Client: The chemical problem here is a mixed surface. An exposed strand of bacterial elongation factor G offers greasy and aromatic side chains, but acidic groups sit among them, so a binder has to cover oil without stranding charge. The target, which may be one domain of the protein, is: MSTPSELAFKLAASLAFKQGFKQATPVLLEPIMKVEVETPEENTGDVIGDLSRRRGMLKGQESNATGVQIHAEVPLSEMFGYATQLRSLTKGRASYSMEFLKYDDAPKQRSAGRY
The starting nanobody, numbered sequentially along the chain, is: EVQLQASGGGLVQAGGSLRLSCAASGRTSRLLQTAWFRQAPGKEREFVTAINLFLGETSYTDSVKGRFTISRDNAKNTVYLEMNSLKPEDTAVYYCATSSTFSSGRRGVEKSYSYWGQGTQVTVSS

Computed backbone of the complex, before any changes:
Amino acid sequence: MSTPSELAFKLAASLAFKQGFKQATPVLLEPIMKVEVETPEENTGDVIGDLSRRRGMLKGQESNATGVQIHAEVPLSEMFGYATQLRSLTKGRASYSMEFLKYDDAPKQRSAGRY
Amino acid sequence: EVQLQASGGGLVQAGGSLRLSCAASGRTSRLLQTAWFRQAPGKEREFVTAINLFLGETSYTDSVKGRFTISRDNAKNTVYLEMNSLKPEDTAVYYCATSSTFSSGRRGVEKSYSYWGQGTQVTVSS
């Protein structure tokens, strides 16, 4: 009969191995923002194009009485300067909101430690 | 939940300066926008200024542009309001408020802010 210390060691080693396997491909995470843009219809294409250049993923769009509401998921790092750019693209006629959505894999971390 | 502590108010002569602080504690990691509002005696509370806590975008009501500066120190979870060239009309209780949502079109809408400080009194004598 194993002593309690030996059983605890075997369980700890088993759990550490399973955790190590899950971490065999380490990644860095970046904040992804839920972004909503309200824009005049004539600016929709420019707004979507700019969001795409910011690594944004378009989630949908809806027409309403005031224009078009665009839904996207955009890395926080790509939102710097967005208010100024959106104002320029839309002659000050658009607004946006954002909130934290999730973390996702960051592009730069794929070059580290692979080789 | 988030707790805000506004401080730095006081009595100052017209033309003077004050710096207000809004220190946040609790679950602060998702906060995105902090604003200052003020309420003078007998008046409705009004928007003064706001800042996006990560992007640094700022907005000011017209009556304070060029005199007030909002800034942040993310290491201290604190937002500052530098008030220069103070006028008797700036006399009010100043409140800071914060939200986990940033909105460029609703910066001055009180209901868009989830957490409010207790306020700090600013009195500007003529």
How does it hold on?

Consultant: Everything we discuss, structures and binding outcomes alike, is computed, not measured. In the model, the target's strand S95 to F100 is the centre. The binder's third loop runs along it: F102 covers Y96 and M98 and pairs backbone to backbone with M98, S104 does the same with Y96 and adds a side-chain hydrogen bond to that residue's backbone, and T101 hydrogen-bonds to E99. In the first loop, L32 lies against M33, M98 and E99, and R30 against F100. In the second, F54 meets L76, L55 covers M79, F80 and M98, and E57 contacts A83 and hydrogen-bonds to Y96.

Client: The first round pairs L to F at position 32 with S to A at position 103. What happens?

Consultant: Predicted binding is greatly reduced, and the baseline stays. L32 had good greasy contacts, while S103 only grazed Y96 and S97. The variant has no reliable placement, so its new contacts can't be read. My inference is that a bulky ring fits poorly where leucine sat, though the pairing leaves the blame shared.

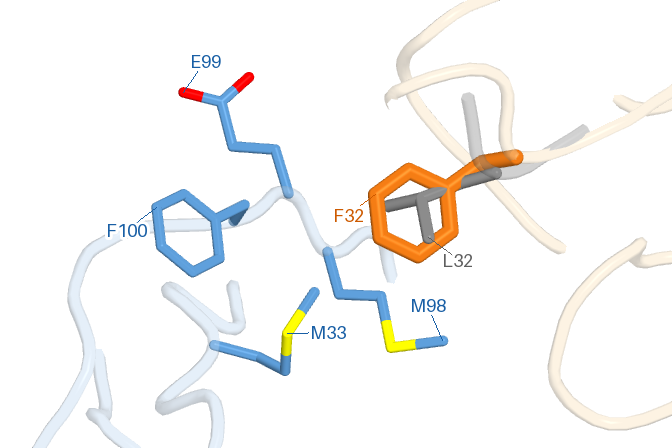
Close-up of L to F at position 32, old side chain gray, new one orange, with target residues M33, M98, E99 and F100 in blue. Throughout, dashed lines are the polar contacts of just the one model drawn; the text goes by what most predictions agree on, which may be fewer bonds.

Client: Next, S to P at position 100 and G to S at position 105, both in the third loop.

Consultant: This pair outperforms the baseline in silico, so both mutations carry forward. Neither residue does much at the surface before or after: position 100 brushes M98 and E99, and position 105 brushes S95. The binder's placement shifts, but the contacts don't explain the gain. Proline does stiffen a chain, which may help the loop hold its shape.

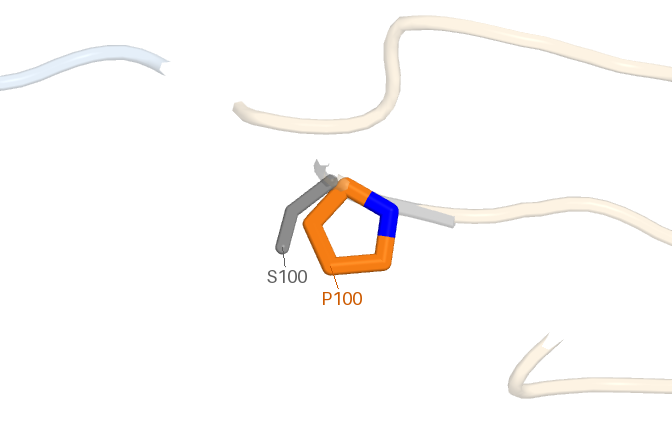
Close-up of S to P at position 100, with no target residue close enough to be drawn.

Client: Then the second loop: F to A at position 54 with E to I at position 57.

Consultant: The variant is far less likely to bind, by the model, and is dropped. F54 was covering L76, and E57 was touching A83 and hydrogen-bonding to Y96. No trustworthy arrangement survives. Isoleucine can't make that hydrogen bond, a plausible cause, but this round alone can't separate it from the loss of the phenylalanine ring.

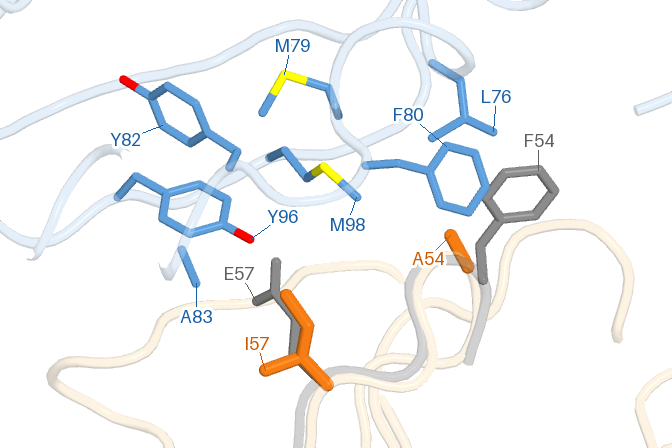
Close-up of E to I at position 57 and F to A at position 54, laid onto the earlier design's pose, with target residues L76, M79, F80, Y82, A83, Y96 and M98.

Client: What about L to Q at position 55 together with E to D at position 57?

Consultant: It scores far below the baseline, which is kept. L55 had been well packed on M79, F80 and M98; Q55 makes only glancing contacts there. D57 keeps no lasting contact with the target. F54 gains M98, but L32 loses M33 and E99, and F102 loses M98. I'd infer that a polar side chain suits the greasy patch badly and that aspartate is too short to replace glutamate.

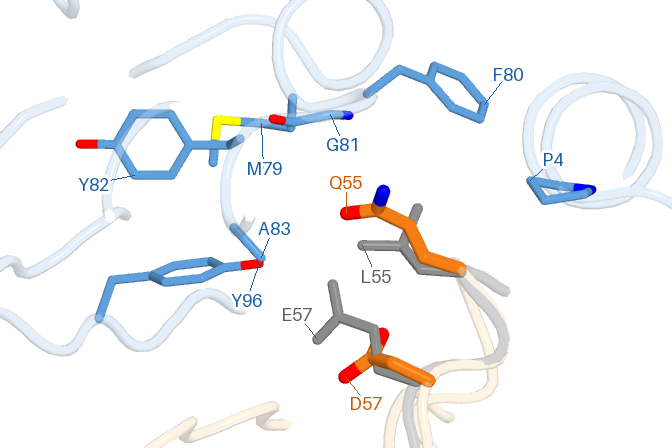
Close-up of L to Q at position 55 and E to D at position 57, the old binder laid onto the new pose, with target residues P4, M79, F80, G81, Y82, A83 and Y96.

Client: Now L to V at position 32 with T to K at position 101.

Consultant: Predicted binding is improved, and both mutations join the baseline. V32 is smaller and keeps only M98 of leucine's contacts. K101 gives up threonine's hydrogen bond to E99 but lies against E99 and S97, while F54 picks up M33. A positive side chain beside the target's acidic E99 is a sensible inferred reason, though the two changes aren't separated.

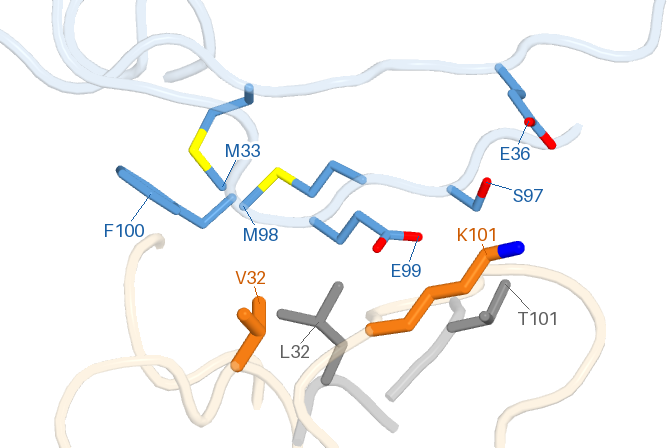
Close-up of L to V at position 32 and T to K at position 101, with target residues M33, E36, S97, M98, E99 and F100.

Client: And L to I at position 53 with S to A at position 104?

Consultant: Predicted affinity decreases, so neither is kept. L53 only skimmed the target's L7, and I53 has no steady partner. A104 still pairs with Y96 through its backbone and still touches it, but the side-chain hydrogen bond to Y96's backbone is gone. Alanine has no hydroxyl to make it, which probably contributes.

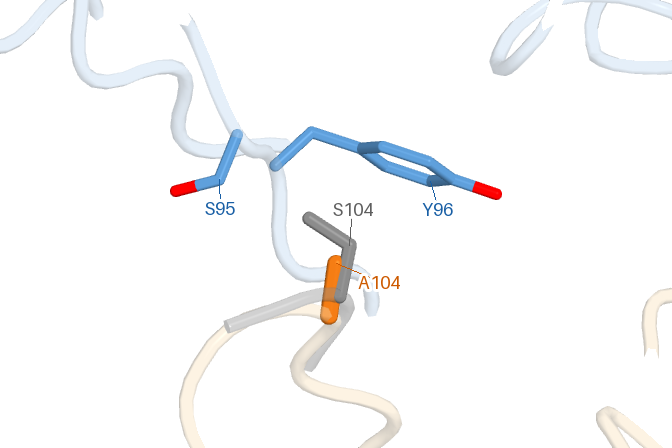
Close-up of S to A at position 104, with target residues S95 and Y96.

Client: The next round has F to V at position 54 and S to H at position 103.

Consultant: Predicted binding is essentially unchanged, and the baseline stands. F54 had been reaching L11, M33, L76 and M98; V54 keeps only L76. H103 now rests on S97, and K101 forms a salt bridge with E99 as the placement shifts. Those gains may offset the lost greasy contact.

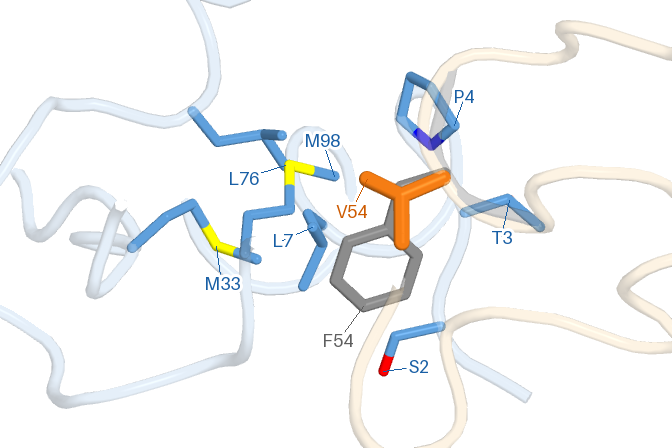
Close-up of F to V at position 54, with target residues S2, T3, P4, L7, M33, L76 and M98.

Client: Position 54 again, this time F to A, with V to L at position 109.

Consultant: This one scores above the baseline, and both mutations are carried forward. A54 keeps L76 but loses L11, M33 and M98, and position 109 has no steady target contact either way. The contacts don't account for the improvement. They do show that alanine can be tolerated at position 54, which makes isoleucine at position 57 the likelier culprit in the earlier failure.

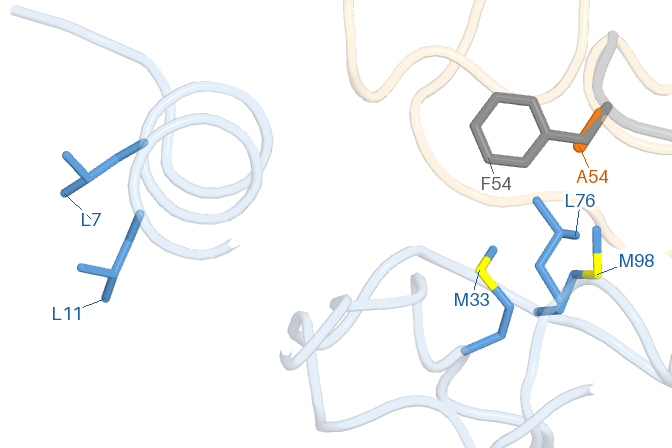
Close-up of F to A at position 54, with target residues L7, L11, M33, L76 and M98.

Client: R to N at position 30 and N to I at position 52?

Consultant: The variant is less likely to bind, by the model, and is set aside. N30 still touches F100, as R30 did. I52 packs on M98, where N52 only grazed it and Y96. Around it, L55 trades M98 for L76, and E57 swaps its hydrogen bond to Y96 for one to G81's backbone. The bulkier, greasy isoleucine may be displacing its neighbours.

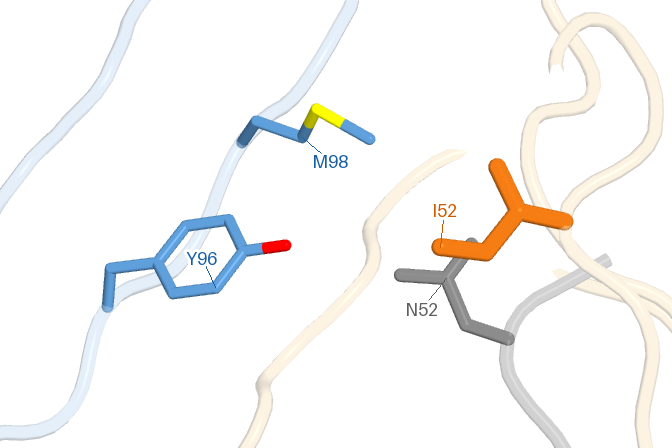
Close-up of N to I at position 52, with target residues Y96 and M98.

Client: Does it help to keep I at position 52 but put L, not N, at position 30?

Consultant: No, it also underperforms the baseline in silico. L30 stays against F100, and I52 again packs on M98. L55 again moves from M98 to L76, and E57 loses Y96, this time with no replacement. Two different partners at position 30 give the same pattern, so suspicion falls on I52, though R30 is missing both times.

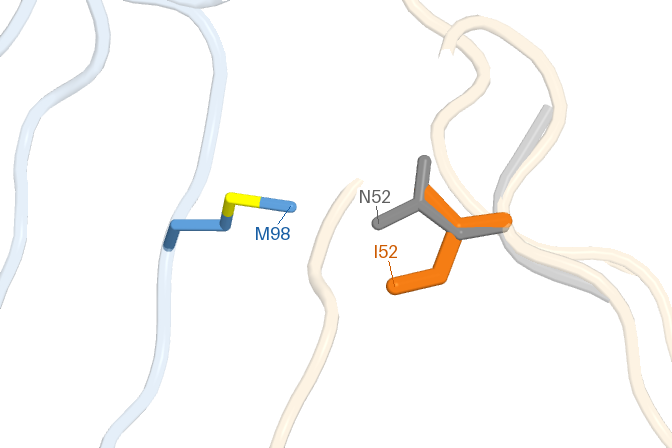
Close-up of N to I at position 52, the old binder laid onto the new pose, with target residue M98.

Client: Then F to Y at position 102 with S to M at position 104.

Consultant: Predicted affinity barely moves, so the baseline remains. Y102 keeps all of F102's contacts, including the backbone pairing with M98. M104 loses serine's side-chain hydrogen bond but keeps its own backbone pairing with Y96, and spreads over A83, R87 and S95. R30 also gains a hydrogen bond to F100's backbone. Added greasy contact may make up for the lost hydrogen bond.

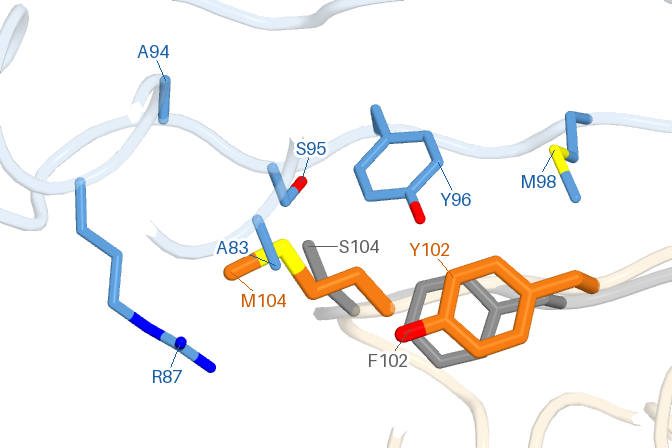
Close-up of S to M at position 104 and F to Y at position 102, with target residues A83, R87, A94, S95, Y96 and M98.

Client: N to F at position 52, and L to V at position 55?

Consultant: Predicted binding is sharply reduced, and both are rejected. L55 had been covering M79, F80 and M98, with N52 lightly touching Y96 and M98. The model can't place the variant with confidence. A large ring at position 52 and a shortened side chain at position 55 are both plausible causes, and nothing here separates them.

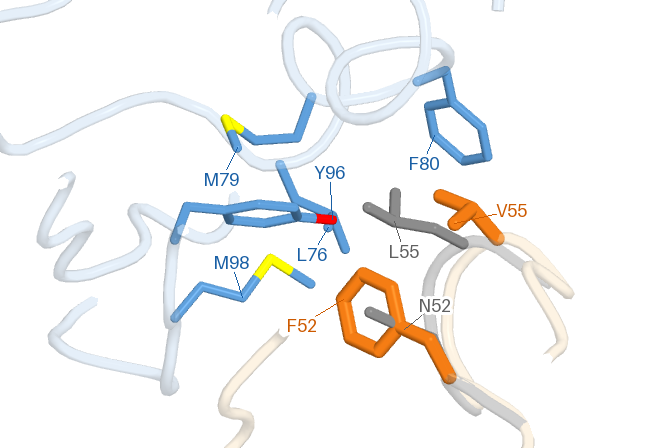
Close-up of L to V at position 55 and N to F at position 52, laid onto the earlier design's pose, with target residues L76, M79, F80, Y96 and M98.

Client: Back to the third loop: K to S at position 101 and F to L at position 102.

Consultant: This falls far below the baseline, which is unchanged. K101 lay against E99, and F102 covered Y96 and M98. No dependable interface remains. The pair removes a positive charge near E99 and an aromatic ring from the centre, and either loss could matter.

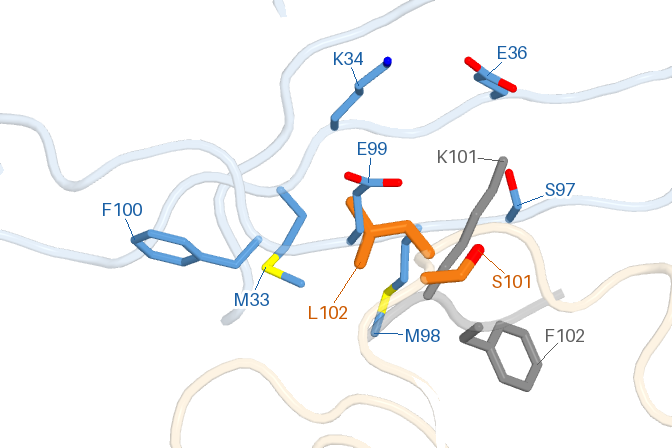
Close-up of F to L at position 102 and K to S at position 101, laid onto the earlier design's pose, with target residues M33, K34, E36, S97, M98, E99 and F100.

Client: V to Y at position 32 with E to N at position 57?

Consultant: It is much less likely to bind, by the model, and isn't adopted. V32 only grazed M98, while E57 was hydrogen-bonding to Y96. The binding arrangement is again uncertain. Tyrosine is far bulkier than valine, and asparagine is shorter than glutamate and uncharged, so both are suspects.

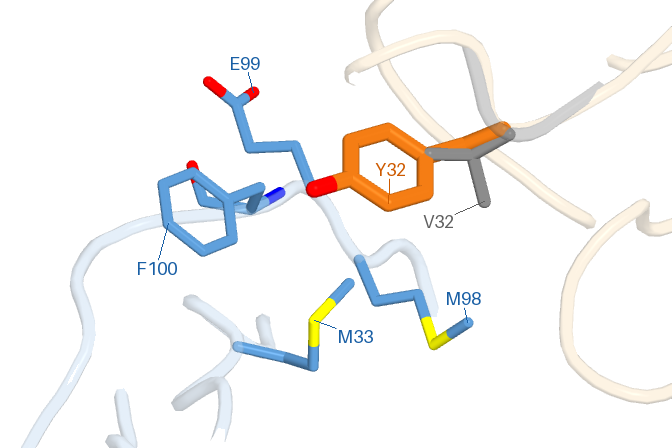
Close-up of V to Y at position 32, laid onto the earlier design's pose, with target residues M33, M98, E99 and F100.

Client: And N to V at position 52 with S to R at position 103?

Consultant: Predicted affinity decreases greatly, and the baseline holds. V52 still skims M98 but not Y96, and R103 touches Y96 and S97 as lightly as serine did. R30 gains a hydrogen bond to F100's backbone and L55 gains L76, while E57 exchanges Y96 for G81's backbone. Losing the Y96 bond may hurt, but the contacts don't explain so large a drop.

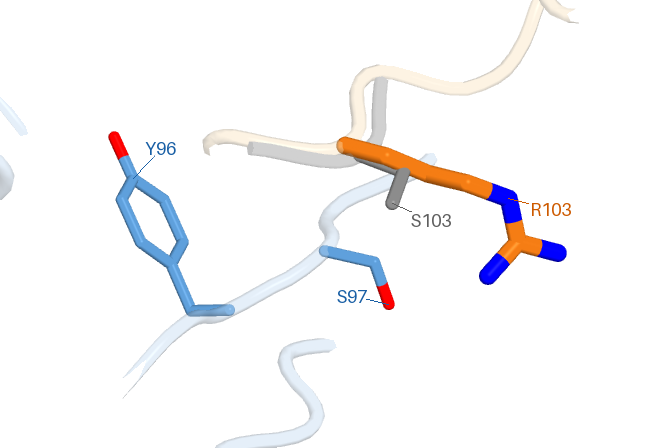
Close-up of S to R at position 103, with target residues Y96 and S97.

Client: So which design stands at the end?

Consultant: The one carrying V32, A54, P100, K101, S105 and L109. It is far more likely to bind than the starting design, by the model, and its modelled interface is confident. Its sequence is: EVQLQASGGGLVQAGGSLRLSCAASGRTSRLVQTAWFRQAPGKEREFVTAINLALGETSYTDSVKGRFTISRDNAKNTVYLEMNSLKPEDTAVYYCATSPKFSSSRRGLEKSYSYWGQGTQVTVSS

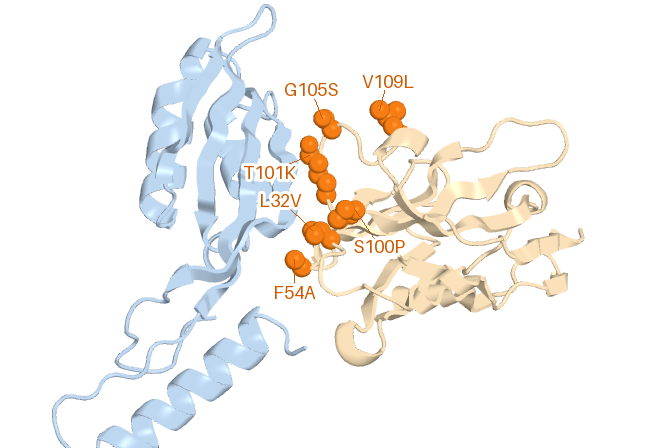
The whole final complex, target pale blue and binder pale orange, with the side chains that differ from the start as orange spheres.

Client: What does this target want from a binder?

Consultant: The predictions favor a third loop laid along the target's strand, with an aromatic at position 102 over Y96 and M98; tyrosine seems to serve as well as phenylalanine, while leucine came with a collapse. They favor lysine at position 101, beside E99. At position 104, serine is the safe choice: alanine came with a loss, methionine with no real change.

In the second loop, keep leucine at position 55 for the greasy patch of M79, F80 and M98, and glutamate at position 57 for Y96. Isoleucine, aspartate and asparagine at position 57 all came with large predicted losses. Position 54 can be small. Keep asparagine at position 52, since isoleucine, valine and phenylalanine all accompanied losses.

In the first loop, a compact aliphatic suits position 32 and bulky aromatics are best avoided; arginine at position 30 is worth keeping, though its replacements were only tried alongside I52. Every round changed two residues at once, so treat these as leanings, firmest where several variants at one position agree.